The target is a DsbA family oxidoreductase from Nocardioides, or possibly one domain of it. Its site combines strands, an adjoining loop and helical surfaces.

Target sequence: MIIDIWADVAHLDSYLAKVAWESALAEWEHSDDVQIVWHSYQVDRPSTYDAHRLLHLAGTTGRGDVARELMMKSFVTEEESSTDRAVLLRLAGEAGLDPAAAEALLDSDEHGYDVRVDEATAAQIGFAEAPYLVIDRKYGVGGAQPTAVYLSALNYARDHENETPEERTASACGGACGSCGCGA

Starting nanobody: QVQLQESGGGLVQAGGSLRLSCAASGTTIGINWMGWYRQAPGKERELVAGIDSDGSTDYADSVKGRFTISRDNAKNTVYLQMNSLKPEDTAVYYCAVKLQIIDLLDPNRRYWGQGTQVTVSS

Structures and outcomes alike are computed, with no experiment behind them. Numbering is sequential along each chain. Residues belong to the binder unless marked as the target's.

Initially, CDR3 supplies most contacts. Ile102 and Leu104 form backbone hydrogen bonds with target Gly140 and Lys138, and Asp103 makes a salt bridge with target Arg168. Each mutant is built on and compared with the baseline, the best design so far, and only improvements carry forward.

Does changing aspartate 106 to tyrosine confer improved recognition of the target? Yes, predicted recognition improves. In CDR3, Asp106 only grazes target Arg168, Ser171 and Ala172. Tyrosine lies against target Arg168 and Thr169 and hydrogen bonds to the latter, as the nanobody shifts. Its broad ring probably covers surface that the short carboxylate cannot. Tyr106 joins the baseline.

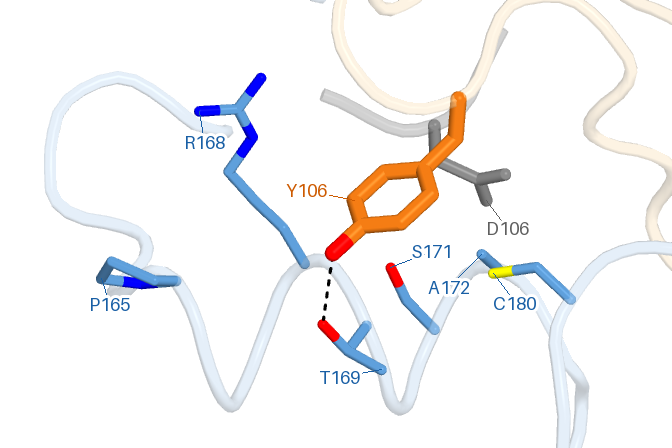
Aspartate 106 to tyrosine near target Arg168 and Thr169, with the old side chain gray, the new one orange and target residues blue. Dashes in these pictures mark polar contacts in a single prediction; the description keeps to bonds found in a majority of the models.

Would aspartate 54 to tyrosine be a gain or a loss for binding? A predicted gain. Asp54, in CDR2, has no lasting contact, whereas tyrosine rests on target Ala144, Gln145 and Pro146 and hydrogen bonds to the backbone of the first two. Aromatic rings stack well on proline, which may explain the benefit. The binder shifts, trading some CDR3 contacts for others, including Ser53 against the same target loop. Tyr54 is kept.

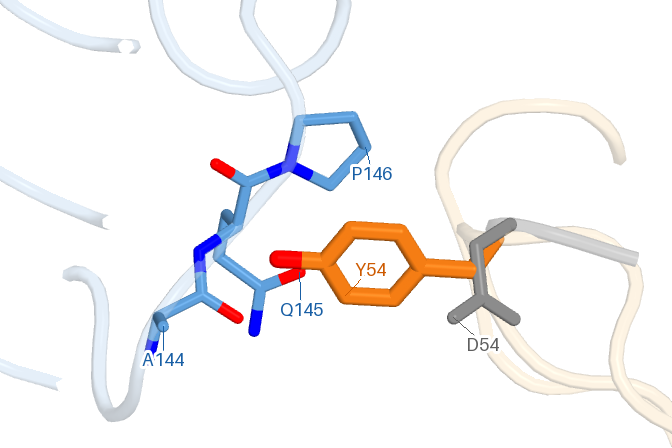
Aspartate 54 to tyrosine beside target Ala144, Gln145 and Pro146, with the old binder overlaid on the new pose.

Should tyrosine 54 to leucine, with arginine 110 to histidine, be avoided? Yes, predicted binding drops. Leucine retains only target Pro146 and has no hydroxyl for hydrogen bonding, and Ser53 loses its contacts too. Position 110 in CDR3 goes from marginal contact to none. The lost tyrosine is the likelier cause, though the two substitutions are not separated.

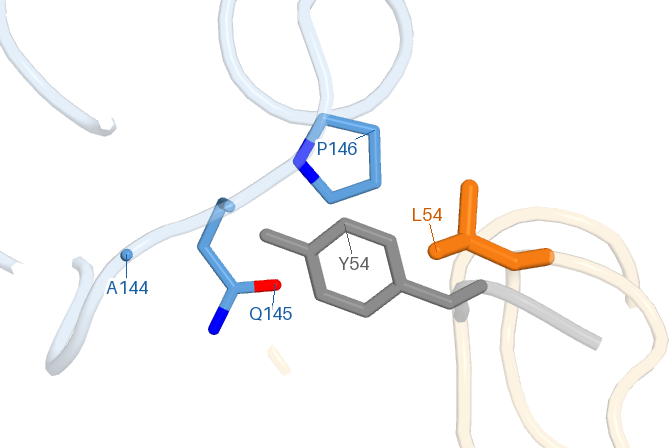
Tyrosine 54 to leucine beside target Ala144, Gln145 and Pro146.

Does combining isoleucine 31 to tyrosine, isoleucine 102 to lysine and tyrosine 111 to asparagine improve recognition? No, modelled recognition worsens. The nanobody docks differently, with position 31 in CDR1 leaving target Val149 and Ser152 for target Gln124. Lys102 keeps its backbone bond and adds contacts, including target Tyr139 and Tyr156, while position 111 loses a faint touch on target Ala172. Extra contacts at one residue need not make a better interface, and no single substitution can be blamed.

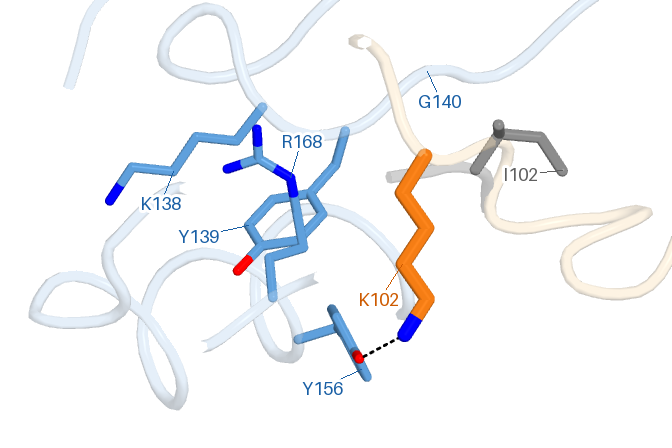
Isoleucine 102 to lysine among target Lys138, Tyr139, Gly140, Tyr156 and Arg168.

Would isoleucine 31 to leucine be a gain or a loss? Neither one, as predicted binding stays about level. The side chain moves along a helix, from target Val149 and Ser152 to target Ala148 and Val149. This looks like an even exchange of nonpolar packing, and the baseline stands.

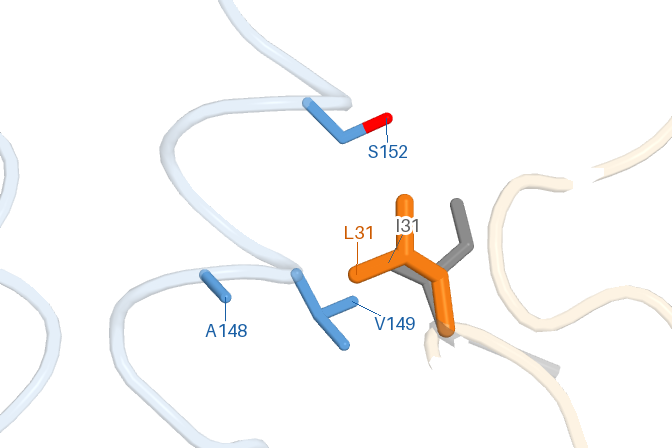
Isoleucine 31 to leucine near target Ala148, Val149 and Ser152.

Should leucine 104 to alanine, with leucine 105 to tryptophan, be avoided? Yes, predicted binding drops sharply. In the baseline, Leu104 nestles against target Val134, Lys138 and Tyr139, and Leu105 leans on target Arg168. The mutant cannot be placed reliably. Alanine may leave a hydrophobic gap, or tryptophan may crowd its neighbors.

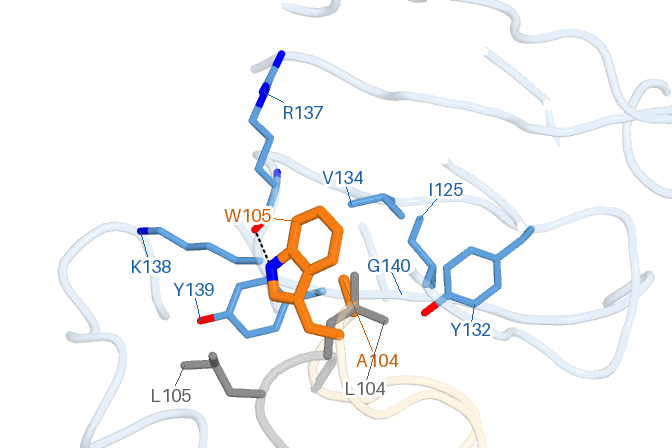
Leucine 104 to alanine and leucine 105 to tryptophan, with target Tyr132, Val134, Lys138 and Tyr139.

Does pairing isoleucine 31 to leucine with isoleucine 102 to valine improve recognition? Yes, computed recognition improves. Leu31 again meets target Ala148 and Val149, and Val102 preserves the backbone bond to target Gly140. Elsewhere, Leu104 reaches target Tyr132, Asp103 meets target Ala172, and Lys98 forms a salt bridge with target Glu129. Since Leu31 alone is neutral, valine appears to make the difference, perhaps because its smaller size lets CDR3 settle. Both are kept.

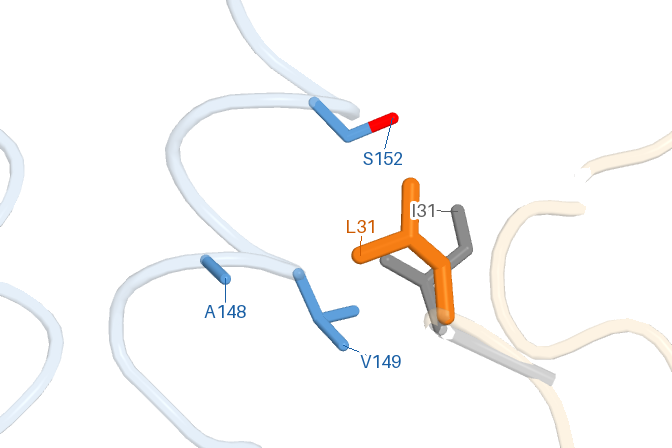
Isoleucine 31 to leucine in the double mutant, near target Ala148, Val149 and Ser152.

Would isoleucine 101 to serine, leucine 104 to phenylalanine and tyrosine 111 to asparagine together be a gain or a loss? A large predicted loss. In the baseline, Ile101 contacts target Ser152 and Ala153, Leu104 fits against target Tyr132 and Val134, and Tyr111 hydrogen bonds to the backbone of target Ala172. No trustworthy arrangement emerges for the mutant, so lost packing, an ill-fitting ring and a lost hydrogen bond all remain possible causes.

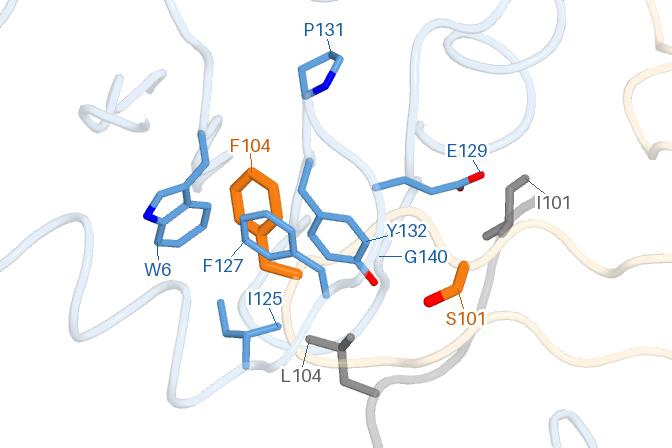
Leucine 104 to phenylalanine and isoleucine 101 to serine, overlaid on the earlier pose, with target Phe127, Pro131, Tyr132 and Gly140.

Should the combination of serine 53 to tyrosine, leucine 104 to tryptophan and tyrosine 106 to phenylalanine be avoided? Yes, expected binding falls steeply. Ser53 and Tyr106 previously hydrogen bond to target Gln145 and Thr169, respectively, but the mutant's placement is too uncertain to read. Phenylalanine lacks the hydroxyl, and the other substitutions add bulk at existing contacts. This is another failure involving Leu104, though again in company.

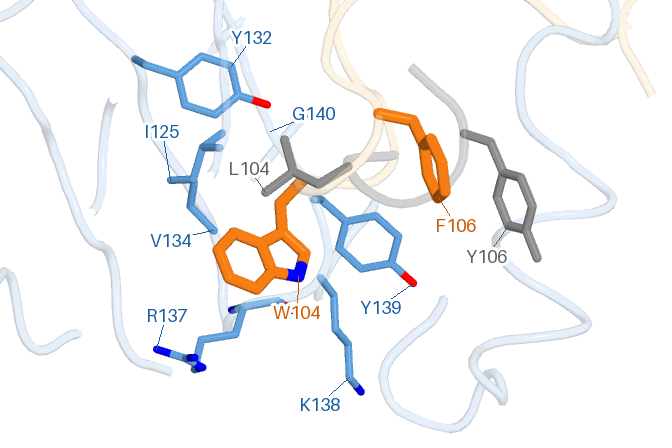
Leucine 104 to tryptophan and tyrosine 106 to phenylalanine, with target Tyr132, Val134 and Lys138.

Does combining leucine 31 to isoleucine, tyrosine 54 to aspartate and tyrosine 106 to glycine improve recognition? No, predicted recognition worsens greatly. Ile31 resumes its earlier contacts, but Asp54 releases the target loop. Gly106 merely brushes target Ala172, where tyrosine also covers target Thr169, Cys173 and Cys182. Removing both rings probably costs the most.

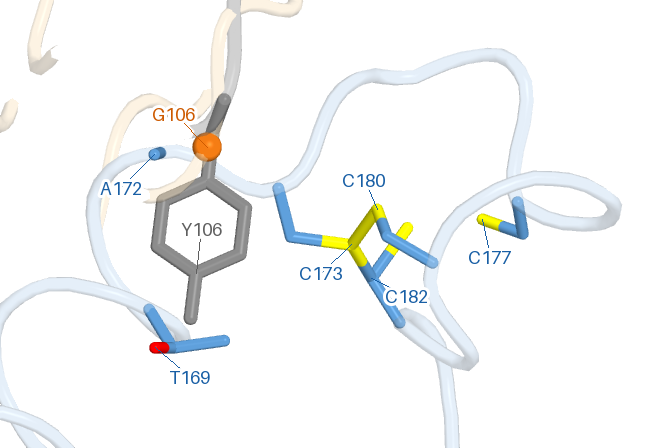
Tyrosine 106 to glycine near target Thr169, Ala172, Cys173 and Cys182.

Would glutamine 100 to serine be a gain or a loss? A modelled loss. Gln100 in CDR3 lies against target Gln145 and hydrogen bonds to it. Serine, presumably too short for that bond, only skims target Lys138 in a differently docked complex.

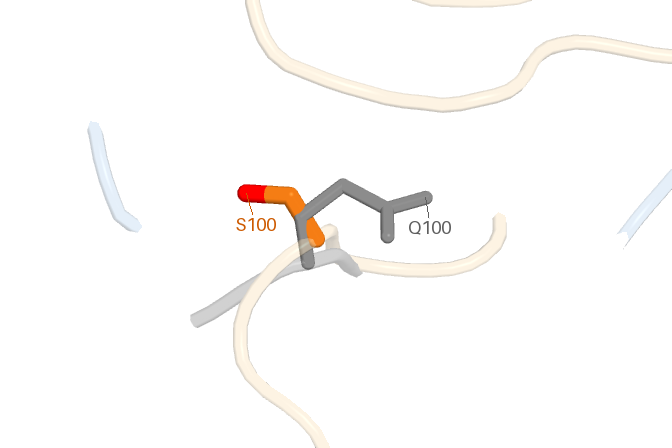
Glutamine 100 to serine, with the old binder overlaid on the new pose.

Should glutamine 100 to serine be avoided when joined by glycine 30 to serine and isoleucine 101 to threonine? No, the trio boosts predicted binding. Position 30 in CDR1 has no stable contact before or after, and Ser100 gives up the hydrogen bond for glancing contacts. Thr101 keeps target Ala153 and exchanges target Ser152 for Val141. Arg109 gains target Cys180, while the Lys98 salt bridge disappears. These contacts do not clearly explain the reversal, but a substitution's effect can evidently be outweighed or altered by its companions. All three enter the baseline.

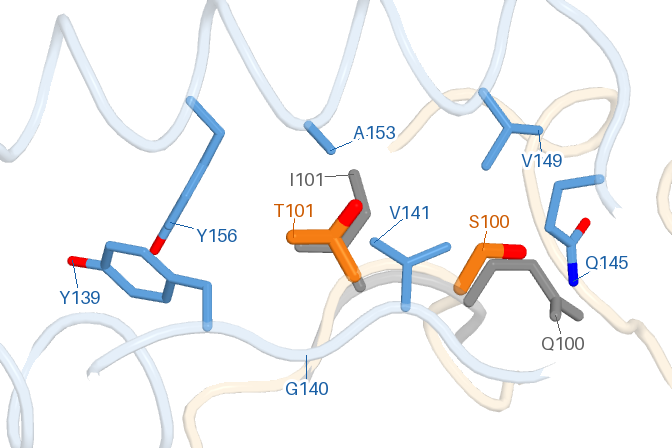
Isoleucine 101 to threonine and glutamine 100 to serine near target Val141, Gln145, Val149 and Ala153.

Does tyrosine 54 to aspartate alone improve recognition? No, computed recognition is far worse. The packing and hydrogen bonds along target Ala144 to Pro146 vanish, and the nanobody sits differently. This suggests that the tyrosine helps orient the whole binder.

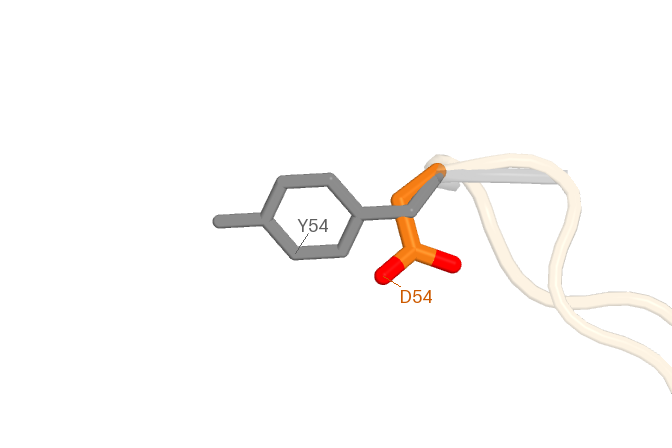
Tyrosine 54 to aspartate, with the old binder overlaid on the new pose.

Would tyrosine 54 to glutamine be a gain or a loss? A large predicted loss. Glutamine still bonds to the backbone of target Ala144 and touches target Pro146, but loses target Gln145 as the binder shifts. Taken with leucine and aspartate, it suggests that this loop favors a broad ring and a hydrogen bonding group together.

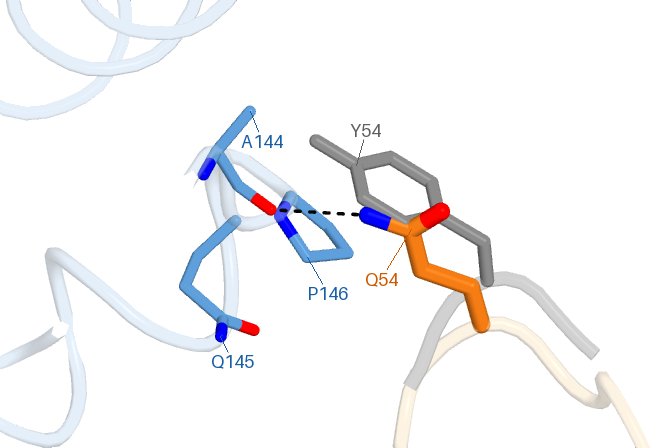
Tyrosine 54 to glutamine beside target Ala144, Gln145 and Pro146.

Should tyrosine 106 to histidine be avoided? Yes, modelled binding drops sharply. Tyrosine hydrogen bonds to target Thr169 and also covers target Ala172 and Cys173. Histidine holds no persistent contact, and the docking changes. Although aromatic and polar, it may lack the necessary reach and nonpolar surface.

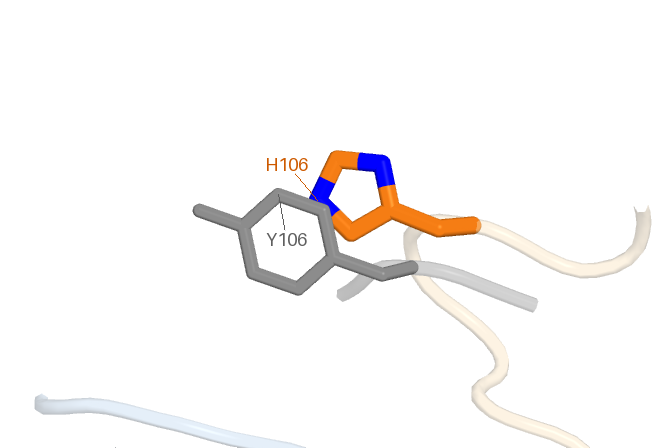
Tyrosine 106 to histidine, with the old binder overlaid on the new pose.

Does tyrosine 106 to glutamine improve recognition? No, predicted recognition is much worse. The same contacts disappear and the nanobody again sits differently. A flexible amide apparently cannot replace the phenol ring against this helix.

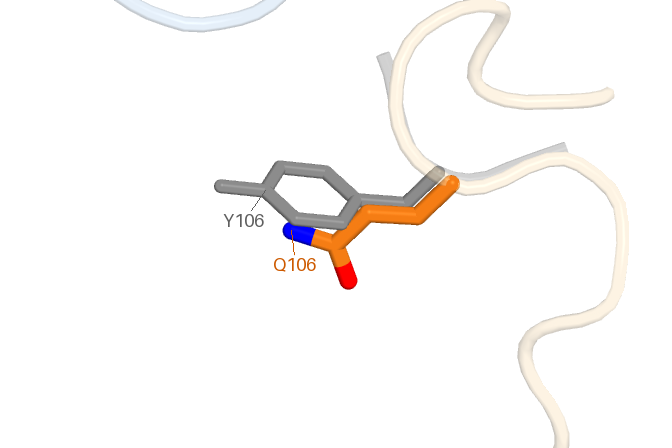
Tyrosine 106 to glutamine, with the old binder overlaid on the new pose.

The best design carries Ser30, Leu31, Tyr54, Ser100, Thr101, Val102 and Tyr106. Its interface is confidently modelled and predicted to be far better than the starting one.

Final sequence: QVQLQESGGGLVQAGGSLRLSCAASGTTISLNWMGWYRQAPGKERELVAGIDSYGSTDYADSVKGRFTISRDNAKNTVYLQMNSLKPEDTAVYYCAVKLSTVDLLYPNRRYWGQGTQVTVSS

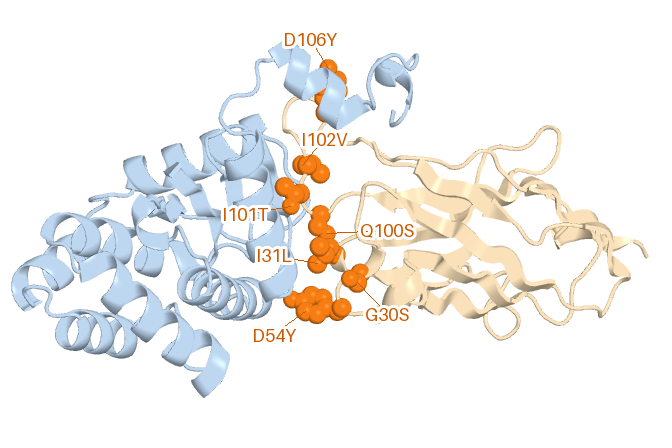
The final complex, with the target pale blue, the binder pale orange and substituted side chains as orange spheres.

For this target, the predictions favor a CDR3 whose backbone at positions 102 and 104 pairs with the target strand at Gly140 and Lys138, supported by two tyrosines. Tyr54 holds the target loop around Gln145, and Tyr106 holds the target helix around Thr169, each supplying both packing and hydrogen bonding. The favored design also has compact residues at 100 to 102, an aliphatic side chain at 31, Asp103 opposite target Arg168, and Leu104 against target Tyr132 and Val134. The predictions argue against replacing either tyrosine with a smaller residue, against introducing Ser100 alone and, less certainly, against shrinking or enlarging Leu104.